Q: The target is a JAB domain-containing protein from Cytophagales.

Target sequence: MQIENVFSQKKVAEIELSYTPHLKPSELPKVQDSEYAYSLFLHTWDKNKLEFIEQFRAVFLTRANRVLGICTLSTGGTNSTVIDIKVLFAAAIKSNASAMIIAHNHPSGNLQASESDIILTKRIDEVGQLLGIILLDHLIITADGYFSLKDQGAF

Starting binder: SKYAELARAIRREMRKDPGDYAEFVDIAEDYIEDVPDEDDPEELADEIARALVAAYREWLRRRRRRQ

Computed backbone of the complex, before any changes:
Amino acid sequence: MQIENVFSQKKVAEIELSYTPHLKPSELPKVQDSEYAYSLFLHTWDKNKLEFIEQFRAVFLTRANRVLGICTLSTGGTNSTVIDIKVLFAAAIKSNASAMIIAHNHPSGNLQASESDIILTKRIDEVGQLLGIILLDHLIITADGYFSLKDQGAF
Amino acid sequence: SKYAELARAIRREMRKDPGDYAEFVDIAEDYIEDVPDEDDPEELADEIARALVAAYREWLRRRRRRQ
């Protein structure tokens, strides 16, 4: 499969706040739609966590939607999606990102976005527009599928 | 805000040299971590932008001391 071939070639870098990608820009995978973004998140998600504990993750992108890296922003159960927006944007700036996609998993398998998910997404979207770091989507991830807030008009 | 516009301009300028950008973002990370939590997205964006401007001024000070 095309996405598995990209990952088997190890062209996607995991960004922890101090990590720099080793690939040339032209070798970086390009995210063209929500289904590709889902596959990227699913392939890189810790399988021990996907169905057991909530994580919030981000993919940082060039202006051409090429992947600069992936970062885990939080781990642990919460009644709402709670991340530190300052930490998200620090990671985006450090990775030299022009855009990003965020995702979190629902261990239960529920693909519905909560009101808290929508409110958080709108805050991140507004901050990003002001700082010039565009939020392209927020995905809710399960082992069997995803829900794209952008595709469904939630923000 | 004018701080958001200035922050974007600073990032564009710093991107012209990867070494300069790397040094700038190391400074900027510290400044962003000190930004207070704000519920209002415009206020939060303004605080982050101010942090970036402050980091740029610190980067300039360090550069001048080296010369």

A: Nothing here is measured in a lab; every structure and outcome comes from a prediction.

Q: I'm thinking about E42->R/A49->L for the binder. Worth it?

A: Probably not; binding is predicted to fall. In the binder's third helix, E42 lies against the target's L130, close to the like-charged E126. Arginine makes a salt bridge with E126, and leucine at 49 meets the target's L131, which alanine only grazes. But binder R8 loses its hold on L130 and L131, and binder P41 leaves the target's R123. Those losses may outweigh the gains. The starting design remains the current lead.

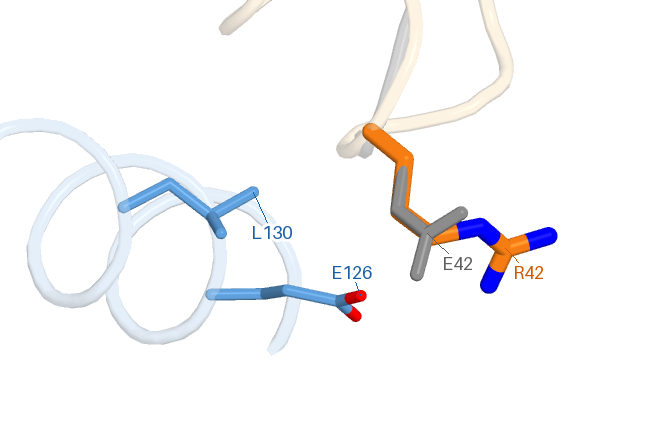
E42->R beside target E126 and L130, with the old side chain gray, the new one orange and target residues blue. Dashes in these pictures mark polar contacts in a single prediction; some don't hold up in repeat predictions, and the text doesn't count them.

Q: Could you check whether P36->Q/D39->E gives the target a stronger predicted partner than the current lead?

A: No, a much weaker one, with no reliable placement on the target. Both sit in the binder's loop between its second and third helices. P36 only brushes the target's K86, while D39 makes a backbone hydrogen bond to its R123. Losing proline could loosen the loop, but the pair doesn't isolate that.

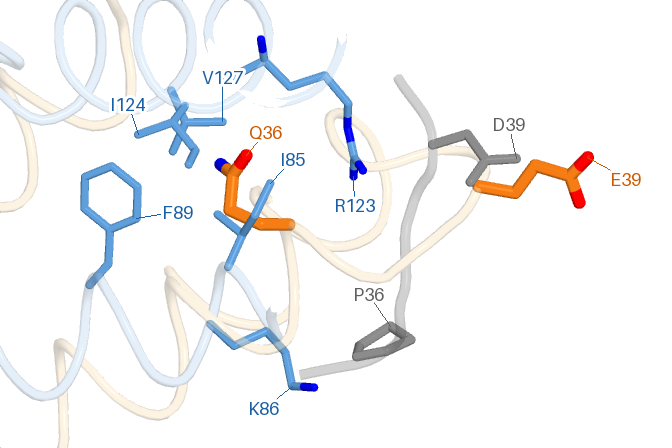
P36->Q/D39->E overlaid on the lead's pose, near target K86 and R123.

Q: Which direction does the predicted affinity move with E29->L/I48->A?

A: Sharply downward, and the arrangement of the complex becomes uncertain. E29, in the binder's second helix, forms a salt bridge with the target's K94, and I48, in the third, touches its L131. Leucine cannot pair with a charge and alanine offers far less hydrophobic surface, so either could be responsible.

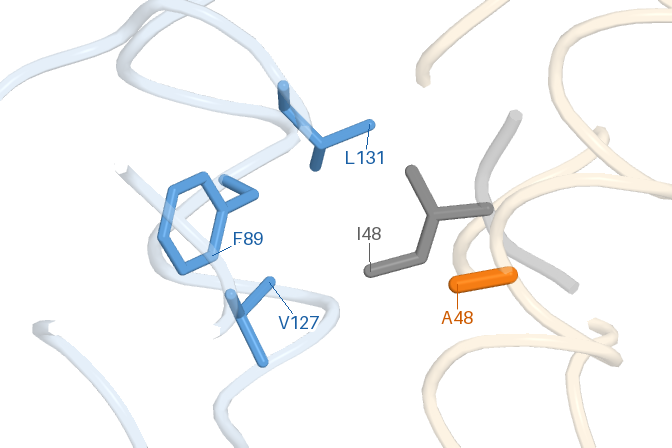
I48->A overlaid on the lead's pose, with target F89, V127 and L131.

Q: Is predicted binding preserved, improved, or reduced following E38->D/P41->V?

A: Greatly reduced, with no dependable pose. The binder's loop residue E38 hydrogen-bonds through its backbone to the target's R123, and P41, at the start of the third helix, rests against R123 and E126. Proline often suits the start of a helix, so valine may disturb the local shape, though the shorter acid could also matter.

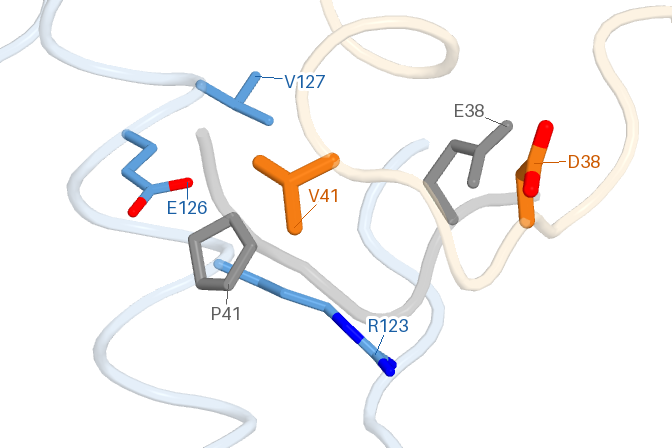
E38->D/P41->V near target R123, E126 and V127.

Q: Would D39->E alone be a predicted gain or loss?

A: A large loss, and the binder's position is left in doubt. D39 bonds to the target's R123 through its backbone, which glutamate could do equally well, and the charge is unchanged. The contacts don't explain this result.

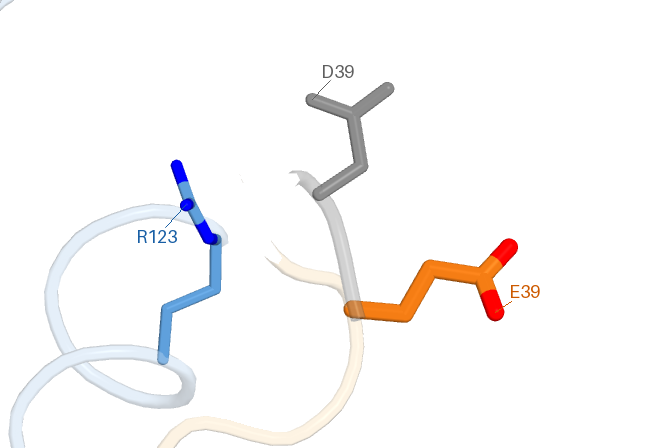
D39->E overlaid on the lead's pose, beside target R123.

Q: Is R15->Y/I48->F worth making?

A: Probably not; binding is predicted to fall steeply, with no settled docking. R15, in the binder's first helix, hydrogen-bonds to the target's N96 and the backbone of A97, despite lying near the positive R63. Tyrosine would remove that like charge but may not reproduce the bonds, while phenylalanine at 48 may crowd the target's L131. Their effects can't be separated.

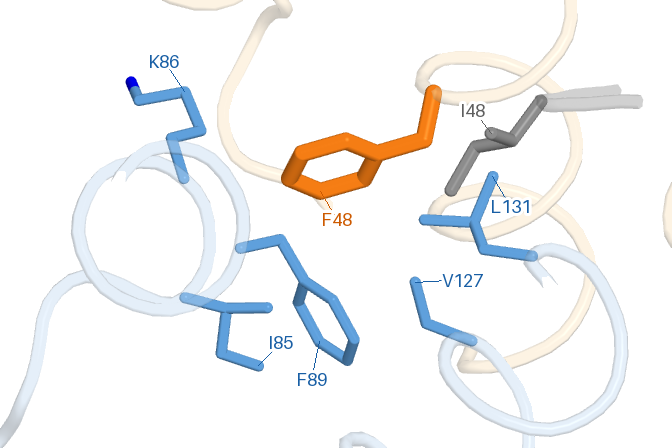
I48->F among target I85, F89, V127 and L131.

Q: Does R11->H/D39->E give the target a stronger partner in the predictions?

A: No, a roughly equivalent one, so the current lead stays. In the binder's first helix, R11 bonds to the backbone of the target's A97 and touches I133; histidine just skims N96 and A97. Binder R15 gains hydrogen bonds to the target's S98 and N96 backbone, perhaps compensating. E39 keeps the backbone bond to the target's R123. Since D39->E fares so badly alone, that earlier result deserves caution.

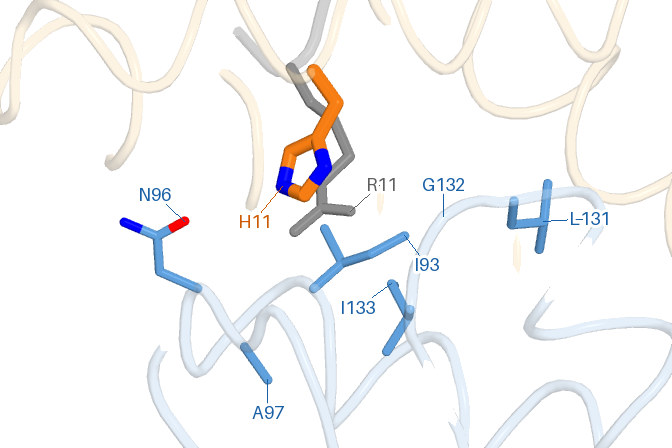
R11->H near target N96, A97 and I133.

Q: Which way does the modelled affinity go with A45->K?

A: Far downward, and no trustworthy complex emerges. A45, in the binder's third helix, nestles against the target's V127 and L130. A long, charged lysine probably finds no room on that hydrophobic patch.

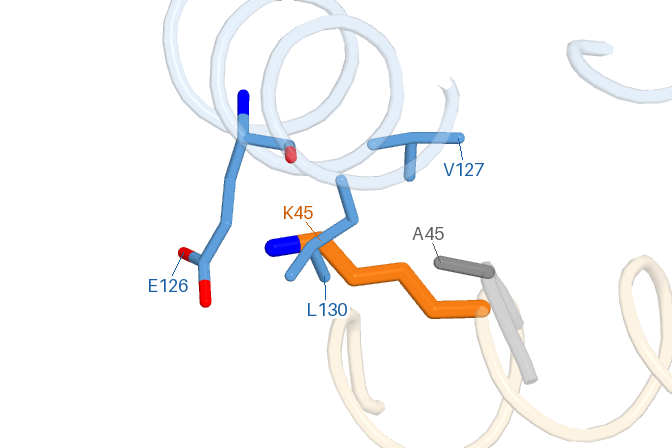
A45->K overlaid on the lead's pose, with target E126, V127 and L130.

Q: Following P41->Y, is predicted binding preserved, improved, or reduced?

A: Heavily reduced, with the placement unresolved. The binder's compact proline fits against the target's R123 and E126, where a large aromatic ring may be hard to accommodate. Together with the valine variant, this suggests that proline's particular shape matters.

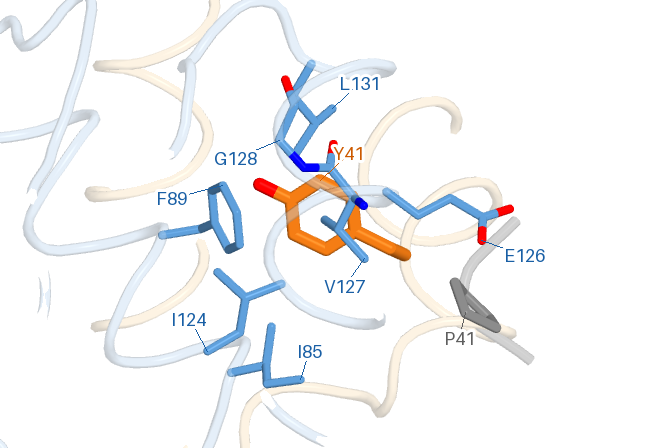
P41->Y overlaid on the lead's pose, near target I124, E126 and V127.

Q: Would A45->E count as a computed gain or loss?

A: A large loss, again without a credible pose. Glutamate brings bulk and charge to where the binder's alanine meets the target's V127 and L130. Both signs of charge do badly, which points to limited room or a need for a nonpolar side chain.

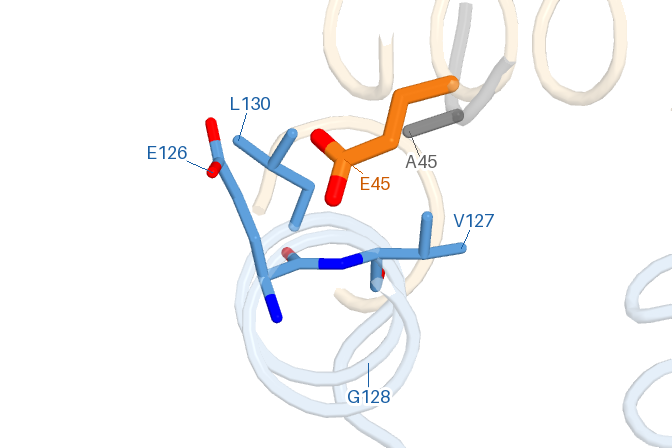
A45->E overlaid on the lead's pose, with target E126, V127 and L130.

Q: I'm considering E29->D/D39->P. Worth it?

A: Probably not; a steep fall in binding is predicted, and the docking is uncertain. Aspartate keeps the charge at binder position 29 but may not reach the target's K94. Proline restricts the loop backbone where binder D39 bonds to the target's R123. Either could account for the drop.

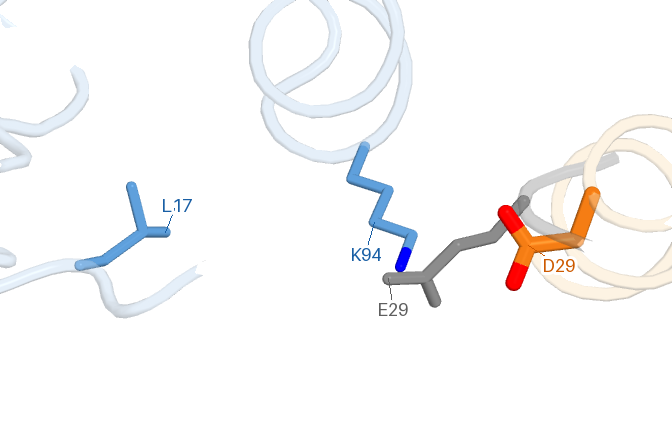
E29->D with target L17 and K94.

Q: Could you check whether V35->Y makes a stronger predicted partner?

A: No, a far weaker one that can't be placed with confidence. V35, in the binder's loop, leans on the target's K86, whose long side chain offers some nonpolar surface. Tyrosine may be too bulky for that spot.

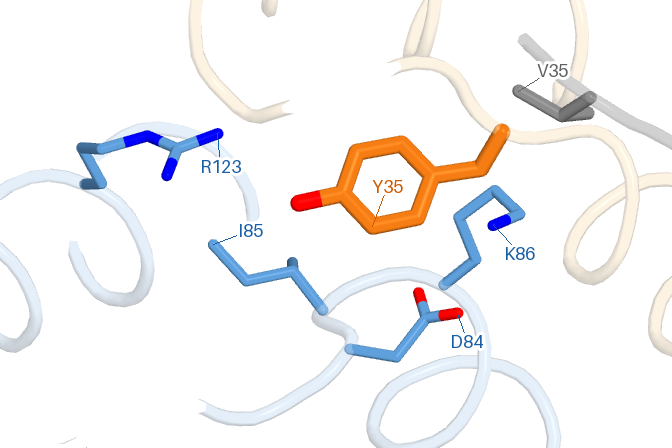
V35->Y overlaid on the lead's pose, near target D84, I85 and K86.

Q: Where does the expected affinity move with E42->W?

A: Steeply downward, with no clear binding position. Tryptophan removes the binder's negative charge near the target's E126 and could in principle cover L130. Removing that charge is apparently not enough, and the broad, rigid ring may fit poorly.

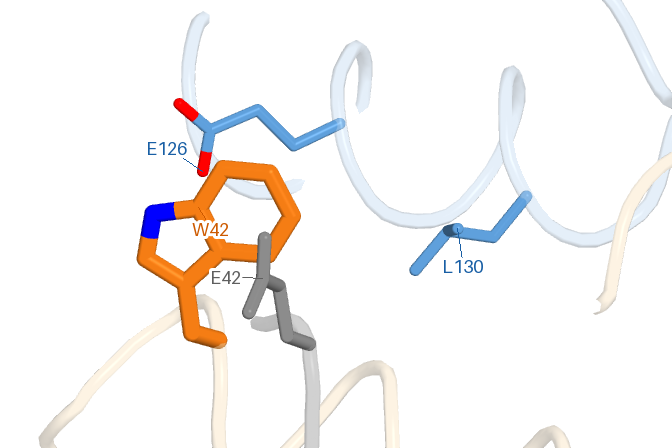
E42->W beside target E126 and L130.

Q: Is modelled binding preserved, improved, or reduced with E42->K?

A: Improved, and this becomes the current lead. Lysine keeps the contact with the target's L130 and ends the like-charge pairing with E126, though no salt bridge appears. A slim, flexible, positive side chain plausibly suits this site. Arginine is also positive, but its poorer result comes with A49->L, so the two aren't cleanly compared.

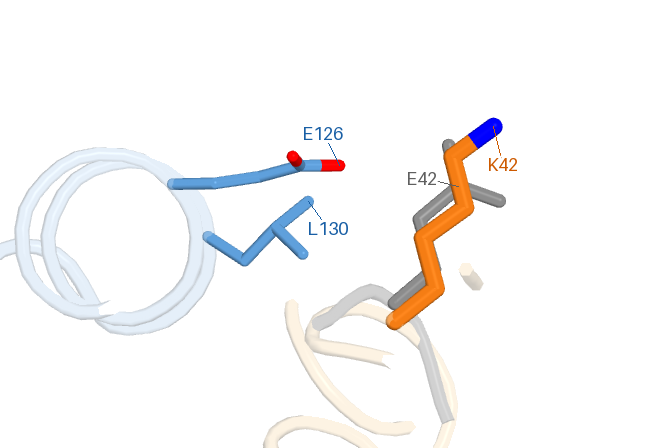
E42->K beside target E126 and L130.

Q: Would I32->V be a gain or a loss for predicted binding?

A: Neither one, so it isn't carried forward. In the binder's second helix, I32 touches the target's K86 and A90; the shorter valine keeps only A90. Binder E29 and E33 add contact with the target's K94 and A90 respectively, and binder I48 shifts from K86 to F89. These small adjustments seem to balance out.

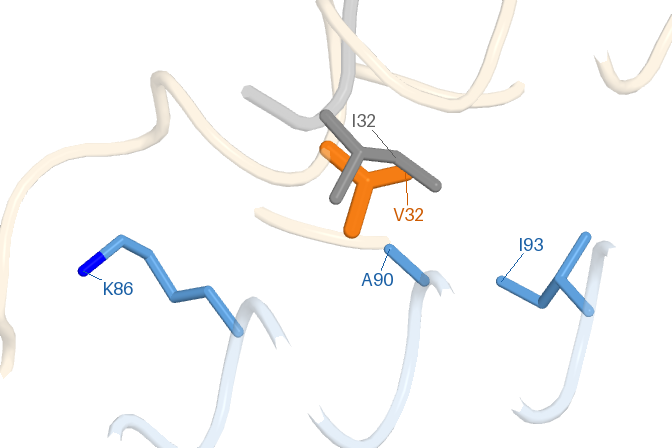
I32->V with target K86, A90 and I93.

Q: How about R15->D/E38->D? Worth it?

A: Probably not; binding is predicted to drop sharply, and the pose is unreliable. In the current lead, binder R15 hydrogen-bonds to the target's N96, S98 and A97 backbone. Aspartate is much shorter and cannot donate those bonds. E38->D also shortens the loop residue whose backbone bonds to the target's R123, so the loss can't be pinned on position 15.

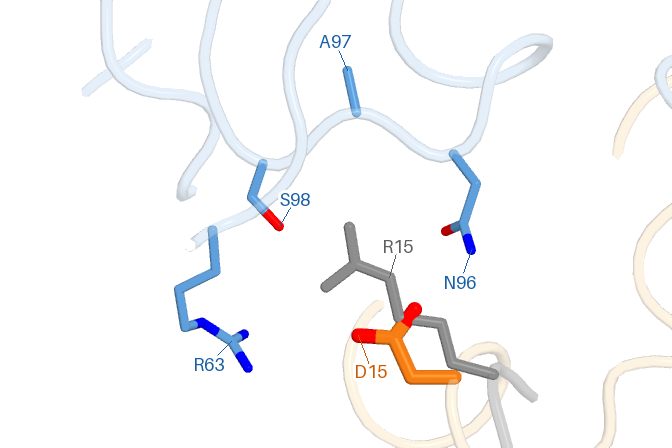
R15->D near target R63, N96, A97 and S98.

Q: Is the target predicted to get a stronger partner from Y21->D/A45->F?

A: No, a much weaker one, with no convincing fit. Y21, in the binder's second helix, bonds to the backbone of the target's I93 and lies against N96; aspartate lacks its reach and ring. Phenylalanine at 45 is hydrophobic, like the target's V127 and L130, but large. That fits a size limit at 45, although Y21->D could explain the loss too.

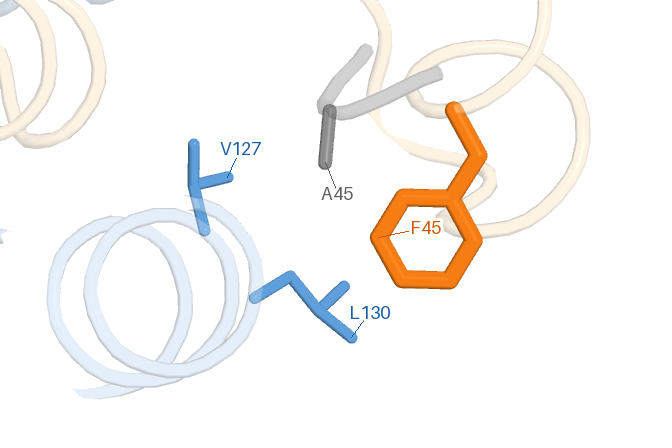
A45->F overlaid on the lead's pose, with target V127 and L130.

Q: Which direction does the computed affinity take with Y21->Q/I32->E?

A: A long way downward. Glutamine still touches the target's N96 but loses the bond to I93, and glutamate keeps A90 but loses K86. Binder V25 and I48 also come away from the target's I93 and K86 respectively. New contacts from binder E29 to K94 and binder L44 to K86 don't appear to compensate. Valine tolerates losing K86 at position 32, so the added charge or the missing tyrosine seems a likelier cause.

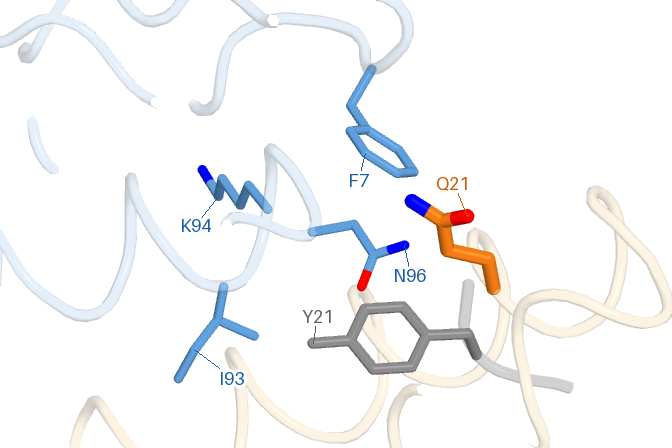
Y21->Q near target I93, K94 and N96.

Q: Is predicted binding preserved, improved, or reduced following E33->L/V35->I?

A: Improved, making this the current lead. In the binder's second helix, E33 hardly reaches the target's K86, whereas leucine settles against V87. Isoleucine at 35 keeps valine's contact with K86. Binder I48 trades the target's K86 for F89, and binder E38 loses its backbone bond to R123. Added hydrophobic contact plausibly explains the gain, but neither replacement is tested alone.

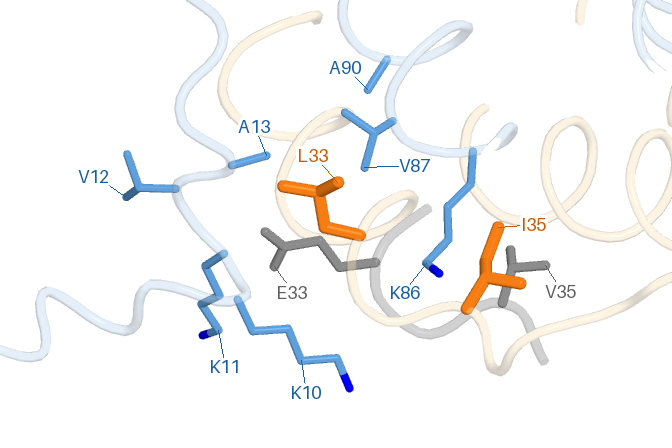
E33->L/V35->I near target K86, V87 and A90.

Q: Which design comes out best overall?

A: The one carrying E33->L/V35->I/E42->K. It is predicted to bind far better than the start, with a confidently modelled interface.

Its sequence: SKYAELARAIRREMRKDPGDYAEFVDIAEDYILDIPDEDDPKELADEIARALVAAYREWLRRRRRRQ

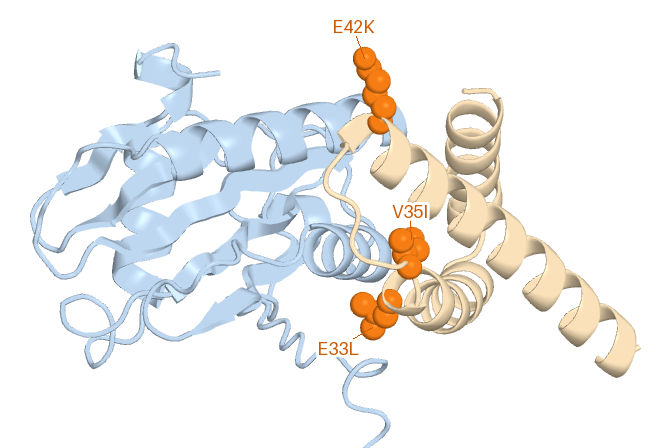
The whole final complex, with the target pale blue, the binder pale orange and side chains that differ from the start as orange spheres.

Q: What does this target want from a binder?

A: The predictions favor hydrophobic cover over two target helices. Binder V25, I32, L33, L44, I48 and L52 meet the target's I85, V87, F89, A90, I93 and L131, while A45 sits against V127 and L130. They favor keeping 45 small, proline at 41, and a medium-sized branched side chain at 32 and 35.

Around that patch, they favor lysine at binder position 42 near the target's E126, and the lead keeps acids at 29 and 37 for the target's K94 and K86. Binder R8, R11, R15 and Y21 supply hydrogen bonds to the target's L130, A97, N96, S98 and I93. Position 11 looks adaptable, and the evidence for keeping 15, 21, 29 and 48 comes only from paired replacements.

The predictions disfavor aromatic rings at binder positions 35, 41 and 42, and large or charged side chains at 45. The loop from 36 to 39 calls for caution, since even a conservative replacement there gives inconsistent results.